Substitutions in a minibinder against a Glycomyces pentapeptide repeat protein

The surface covered by the binder consisted mostly of loops on the target, a pentapeptide repeat-containing protein from Glycomyces. A 63-residue minibinder lay across these loops with two helices. All structures and outcomes described here were computed from models of the interface, not measured.

Target sequence, possibly one domain of the protein: MRFRKIDDERSMRRPAIEAESLEAIEDELDYDFELSDRVLKGDIWAGGSGDGVLEQSSISDADLSGTVLSPFEAVDVTVDHSVLSNGRWERLTARRLEITGSQLVGWQAQFALASDVYVADCRADFAGISIGKAKGPVVFERCRFQNASFLGDFSKAIFIDCSFPGADFSRVANAKGCDMRRSTLAGITGLMSLRGTLITADQAVDLAGELATAAGFTLA

Starting binder: SEEIEQLNLEFSAKMVERNGAFHEELDASGLSKKDKAEKNKAFVAKLEEIIAAFNAELAARSS

Predicted structure:
Amino acid sequence: MRFRKIDDERSMRRPAIEAESLEAIEDELDYDFELSDRVLKGDIWAGGSGDGVLEQSSISDADLSGTVLSPFEAVDVTVDHSVLSNGRWERLTARRLEITGSQLVGWQAQFALASDVYVADCRADFAGISIGKAKGPVVFERCRFQNASFLGDFSKAIFIDCSFPGADFSRVANAKGCDMRRSTLAGITGLMSLRGTLITADQAVDLAGELATAAGFTLA
Amino acid sequence: SEEIEQLNLEFSAKMVERNGAFHEELDASGLSKKDKAEKNKAFVAKLEEIIAAFNAELAARSS
């Protein structure tokens, strides 16, 4: 099992993919797919609709914008240098999923289950990320979440070097254990729904006005 | 500021409407998968323009 080090104390499992054995996906997106040991490139899935299982596979240099995938199971999958903008991935079961260097503008990801999900170097303006059940780490690193919305279980979420201008956390149901100590928190709404999230003392000072307002004080 | 928060809320709501309406239109269109892909590329490009204009609006109000 390959691991990614999150920090000095924590790690997460990485996708197990046999890169030398991947075969190209050449068919358009369709229903009831079951694909294993495959690589998707290009735009043959853009704007498509489907449902299925993708395992031990790579999505690389691909345009998946506007895809509607419902339900979708991704197990041991990497996505890199791809466009997922305006995609709608529903009832998503993800185990060992990495998304890196990609555009997620307006991406709607409804994780029914998330375990060992790593999202990095992504622009996720207006993305919607919901997590029904977090079974392992969900890590976001160097992502911009301008006006993004978050819903559900973020108890295993770790945000590293992320920013959240205009982001809405008001629909987060569980943030006990969420770690935002290494991110820029200016501009977040819904702070009371982040109860239990790890922040630093400096961050608390920076957010004092917003925290006071959220707690019901009027600033004068 | 409260003005910036209101602008963000309104813009986000409008984006949800735009995205939903587009998906409904595409689903009802009867277009081939290739034609749907083309329309989706155009829509994403339009979203980028709309976001850029909104970011410029926010920057202007911050100065």
């Amino acid at each position: 099992m390959r691991f990614r080090k999150i920090d000095d104390e924590r790690s997460m499992r990485r996708p197990a993919i046999e890169a030398e054995s991947l075969e190209a996906i050449e068919d358009e997106l369709d229903y009831d797919f079951e694909l294993s040991d495959r690589v998707l490139k290009g735009d043959i899935w853009a704007g498509g609709s489907g449902d299925g299982v993708l395992e031990q596979s790579s999505i690389s240099d691909a345009d998946l914008s506007g895809t509607v995938l419902s339900p979708f199971e991704a197990v041991d999958v990497t996505v890199d240098h791809s466009v997922l903008s305006n995609g709608r991935w529903e009832r998503l079961t993800a185990r060992r999923l990495e998304i890196t260097g990609s555009q997620l503008v307006g991406w709607q990801a409804q994780f029914a289950l998330a375990s060992d999900v790593y999202v990095a170097d992504c622009r996720a303006d207006f993305a919607g990320i919901s997590i029904g059940k977090a079974k392992g780490p969900v890590v976001f690193e160097r992502c911009r979440f301008q006006n993004a919305s978050f819903l559900g279980d973020f108890s295993k979420a770790i945000f590293i070097d992320c920013s959240f201008p205009g982001a809405d956390f008001s629909r987060v149901a569980n943030a006990k254990g969420c770690d935002m100590r290494r991110s820029t928190l200016a501009g977040i709404t819904g702070l009371m729904s982040l109860r239990g999230t790890l922040i630093t003392a400096d961050q608390a000072v920076d957010l004092a006005g917003e925290l006071a307002t959220a707690a019901g004080f009027t600033l004068a | 500021s409260e003005e910036i928060e209101q602008l963000n809320l309104e813009f986000s709501a409008k984006m949800v409407e735009r995205n939903g309406a587009f998906h409904e239109e595409l689903d009802a269109s009867g277009l081939s998968k290739k034609d749907k892909a083309e329309k989706n590329k155009a829509f994403v490009a339009k979203l980028e323009e709309i976001i850029a204009a909104f970011n410029a609006e926010l920057a202007a109000r911050s100065s």

Each mutant was made from the best design so far and compared with it. The first, H23R, replaced a helix 1 histidine that rested against target N86 and R88 and hydrogen-bonded to the N86 backbone. Its predicted effect on binding was unfavorable, and it was dropped. The arginine formed a hydrogen bond to N86 but brought its positive charge close to R88, so repulsion was a likely cause.

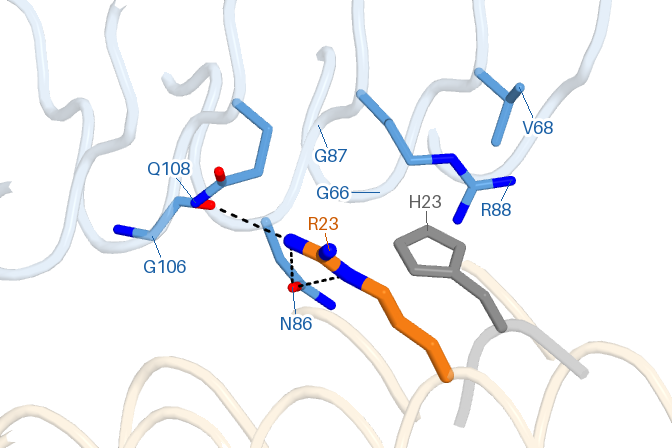
H23R near target N86 and R88, with the old side chain in gray, the new one in orange and target residues in blue. Here and below, any dashes link polar atoms that lie close in one sampled model; the discussion ignores those that don't recur across predictions.

K33H changed a helix 2 lysine that lay against target E28 and hydrogen-bonded to the backbone of target L29. Computationally, the mutant bound comparably to the best design so far, and it was not retained. The histidine hydrogen-bonded to target E28 and the I44 backbone and touched E28 and G48, apparently exchanging one set of contacts for another of similar value.

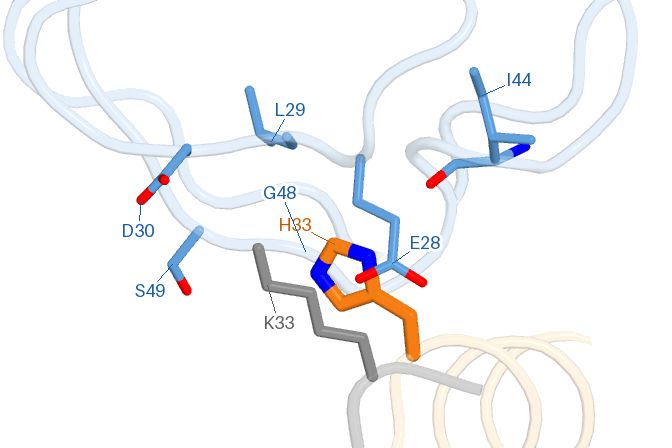
K33H with target E28, L29, I44 and G48.

F22R replaced a helix 1 phenylalanine that only grazed target N86. Predicted affinity declined, and the substitution was discarded. The arginine made equally little contact, while binder N19 came to rest on N86. These contacts did not explain the decline.

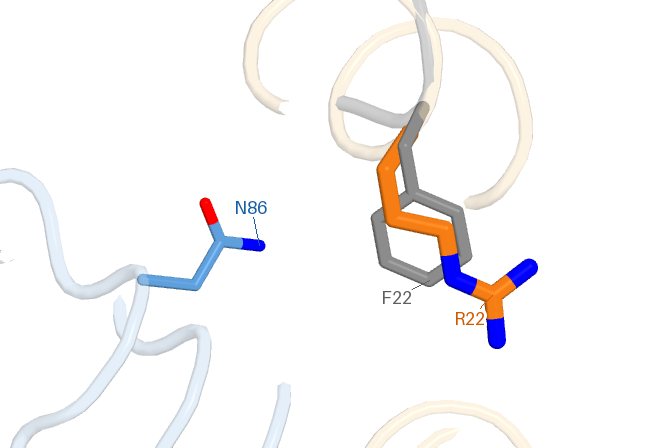
F22R beside target N86.

F22A removed the same marginally contacting ring. The computed outcome was flat, and F22 stayed. Alanine also just brushed target N86, which suggested that the ring contributed little and that the preceding decline arose from introducing arginine.

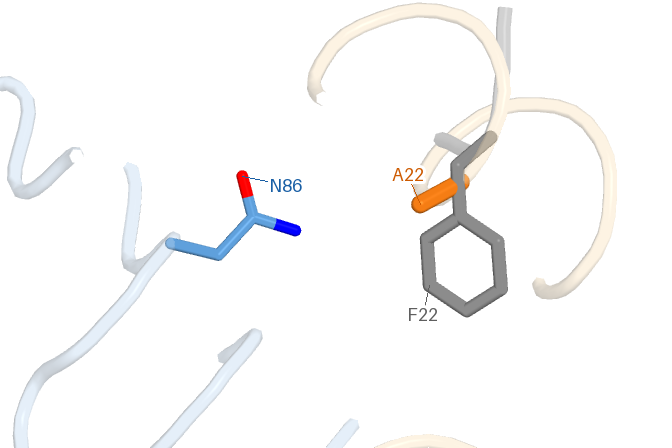
F22A beside target N86.

H23S put a small hydroxyl side chain in place of the histidine spanning target N86 and R88. It was predicted to weaken affinity greatly and was not kept. The mutant could not be placed reliably on the target, so no new contacts could be assigned. The histidine may have helped to seat the starting design.

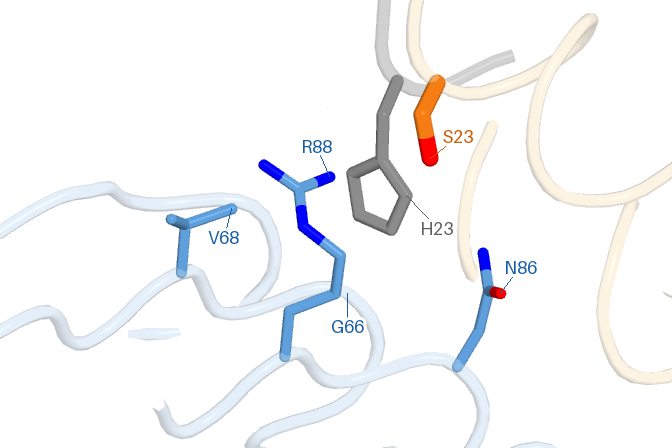
H23S with target G66, V68, N86 and R88.

H23D replaced that histidine, next to target N86 and R88, with an acid. It was modelled as strongly destabilizing for binding and was set aside. The binding position was again uncertain, leaving no contacts to explain the result. A charge opposite to that of R88 was evidently not sufficient here.

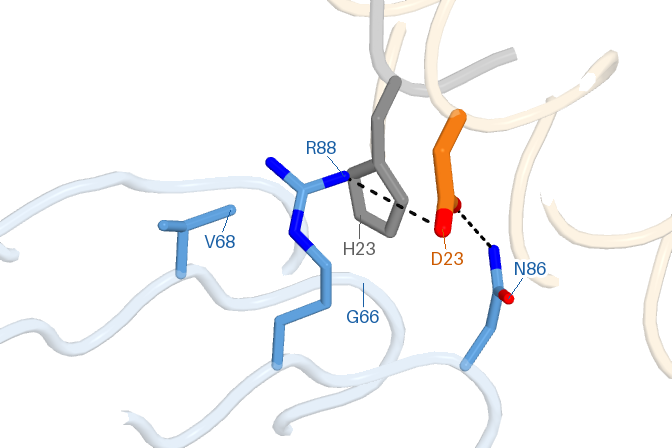
H23D with target G66, V68, N86 and R88.

K41R changed a helix 2 lysine that scarcely reached target D63. Its predicted effect on binding was favorable, and the mutant became the best design so far. The arginine formed a salt bridge with D63, probably helped by its longer reach and its guanidinium group, which pairs well with carboxylates. Elsewhere, binder D27 formed a salt bridge with target R88, binder K33 met target G48 and binder V44 met target N86, while binder H23 lost its bond to the N86 backbone.

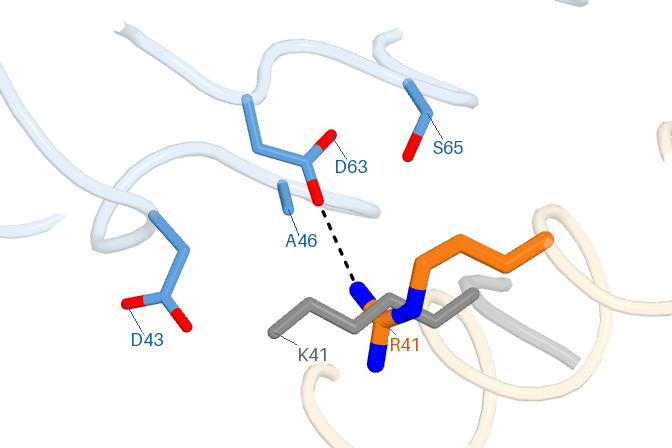
K41R with target D43, A46, D63 and S65.

E5R+R41N altered a helix 1 glutamate that lay on target T189 and the arginine paired with target D63. Computationally, this mutant bound less well than the best design so far, and neither substitution was kept. Binder R5 found no stable contact, and binder N41 hydrogen-bonded to target S65 in place of the salt bridge. Losing that charge pair was a plausible cause, although the two effects could not be separated.

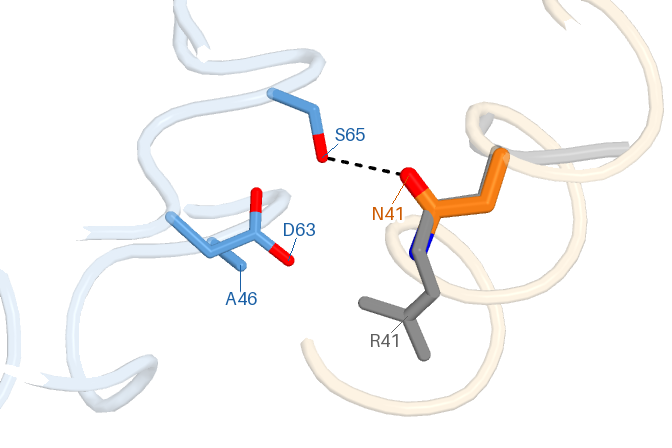
R41N, from E5R+R41N, with target A46, D63 and S65.

N40H replaced a helix 2 asparagine that touched target G66 and hydrogen-bonded to target N86. Predicted affinity fell, and the mutant was dropped. The histidine preserved both interactions and added contact with target S65, so the contacts gave no clear reason. Its ring may have been too bulky for a site so close to the target backbone.

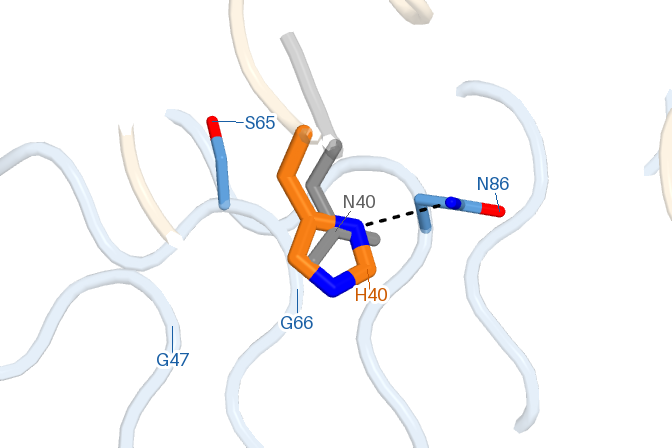
N40H with target S65, G66 and N86.

N8Q lengthened a helix 1 amide that hydrogen-bonded to target N147 and lay against target G166. The computed effect on binding was negligible, and N8 stayed. Glutamine made the same contacts, suggesting that either amide length could be accommodated.

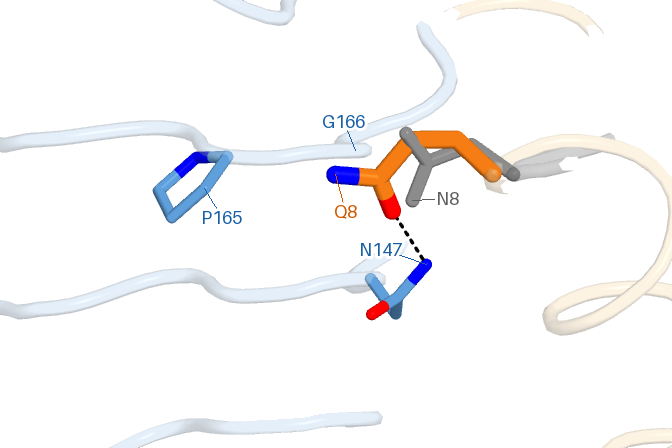
N8Q with target N147, P165 and G166.

S12T added a methyl group to a helix 1 serine that also hydrogen-bonded to target N147. It left predicted affinity as it was and was not adopted. Threonine maintained the bond, and its methyl group seemed to add nothing useful.

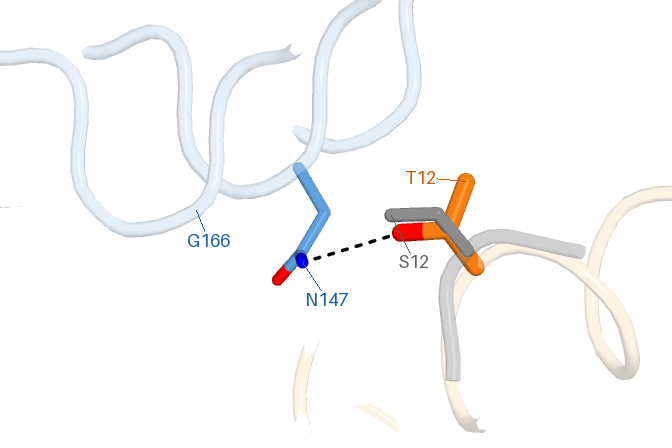
S12T with target N147 and G166.

N40T replaced the asparagine that touched target G66 and bonded to target N86. It was modelled as stabilizing for binding and was carried forward alongside K41R. Threonine sat against target S65 and G66 without the N86 bond, and binder R41 gained a salt bridge with target D43. Binder H23 lost a hydrogen bond to N86, and binder V44 lost its contact there. Given the histidine result, a compact side chain probably suited this loop better than a larger one able to bond to N86.

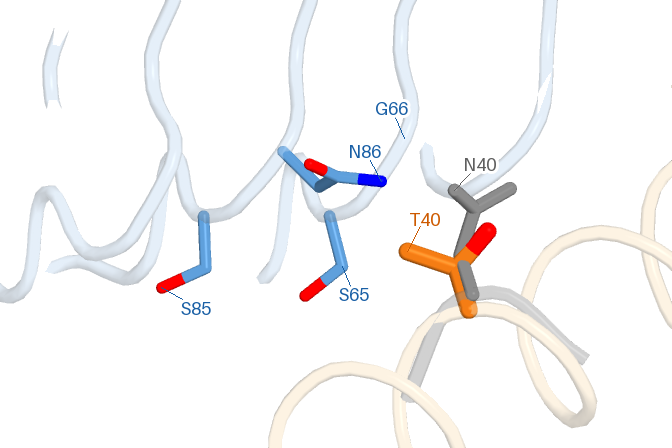
N40T with target S65, G66, S85 and N86.

H23N+I51L changed the histidine, which by then lay against and hydrogen-bonded to target R88, and a helix 2 isoleucine that barely reached target D125 and Q146. The predicted effect on binding was favorable, and both substitutions entered the best design so far. Binder N23 stayed against R88 without the hydrogen bond, and binder L51 fitted against target D125, F126 and Q146. Binder F11 and L47 also moved onto F126 as binder V16 and N19 left it. Better nonpolar packing around that ring was a possible reason, but neither substitution was tested alone.

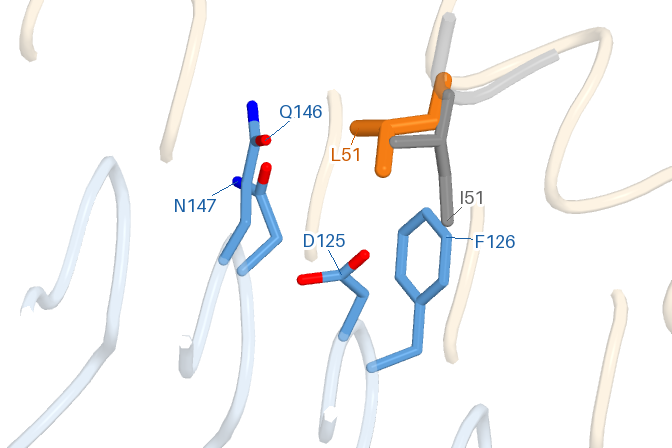
I51L, from H23N+I51L, with target D125, F126 and Q146.

R41K+L51M changed the arginine paired with target D63 and the leucine lying on target D125, F126 and Q146. Computationally, the mutant bound unfavorably compared with the best design so far, and it was discarded. The lysine retained the salt bridge, and the methionine touched D125 and Q146 but not F126. Binder F11 and L47 also left F126, binder V16 and N19 returned to it, and N19 lost a hydrogen bond to target N86. This reversal of the packing may have mattered, although the lysine could also have contributed.

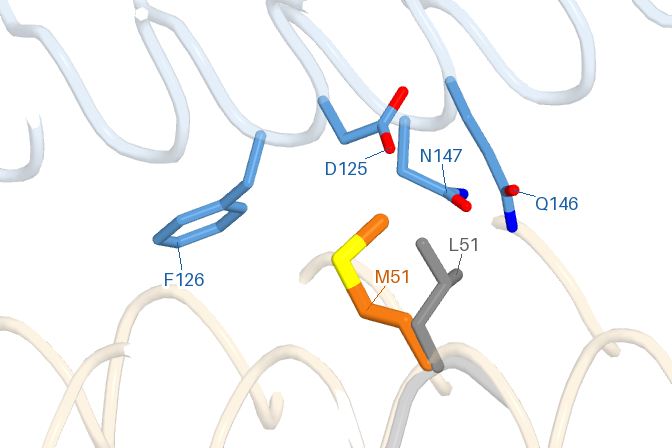
L51M, from R41K+L51M, with target D125, F126 and Q146.

E5N replaced the helix 1 glutamate, which now only skimmed target T189 and T213. Predicted affinity held steady, and E5 stayed. The asparagine had no persistent target contact, consistent with a peripheral position that contributed little.

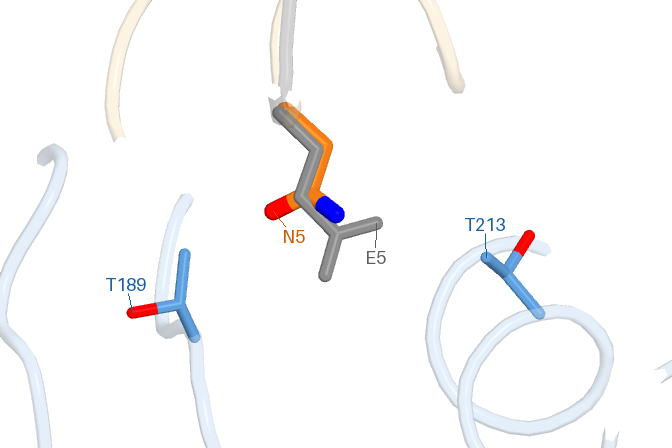
E5N with target T189 and T213.

L51N put an amide in place of the leucine that contacted target D125, F126 and Q146. The computed outcome was strongly negative for binding, and the leucine was kept. Asparagine still touched F126 and hydrogen-bonded to Q146, but no longer met D125, and binder F43 lost contact with target N86. The new bond probably could not make up for placing a polar group in a largely nonpolar cluster.

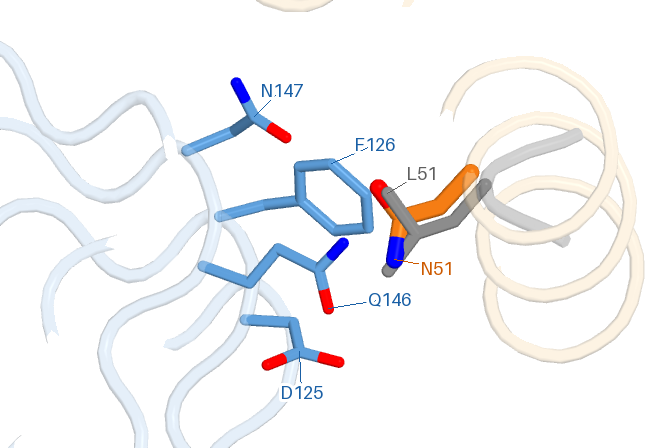
L51N with target D125, F126 and Q146.

The best design overall carried H23N+N40T+K41R+I51L. It was predicted to bind far better than the starting design, and its interface was modelled with confidence.

Final binder: SEEIEQLNLEFSAKMVERNGAFNEELDASGLSKKDKAEKTRAFVAKLEEILAAFNAELAARSS

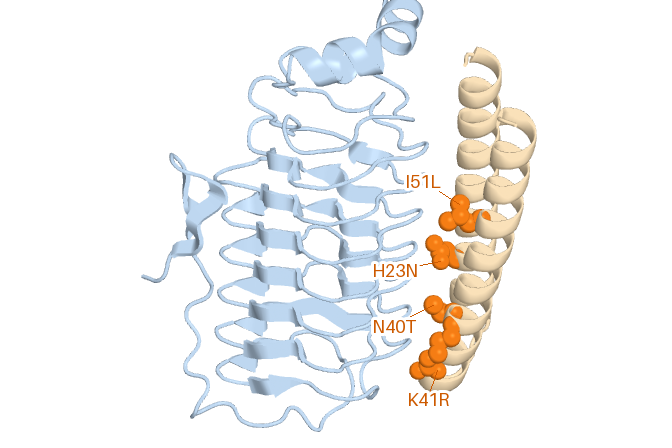
The final complex, with the target in pale blue, the binder in pale orange and side chains that differ from the start as orange spheres.

Overall, the predictions favored nonpolar packing around target F126, supplied by binder F11, M15, L47 and L51, with leucine strongly preferred to asparagine at position 51. They favored arginine at binder position 41, facing target D63, and a compact threonine at position 40, against target S65 and G66. The final model also contained salt bridges from binder D27, K33 and E48 to target R88, E28 and R123, respectively. Either tested amide at binder position 8 and either hydroxyl side chain at position 12 served to hydrogen-bond to target N147.

Binder position 23, beside target R88, was sensitive: histidine, or asparagine in combination with I51L, was compatible with good predicted binding. The predictions argued against arginine and especially serine or aspartate there, as tested in the starting design, and against arginine at position 22 and histidine at position 40. Extra hydrogen bonds or contacts did not by themselves improve predicted binding to this surface.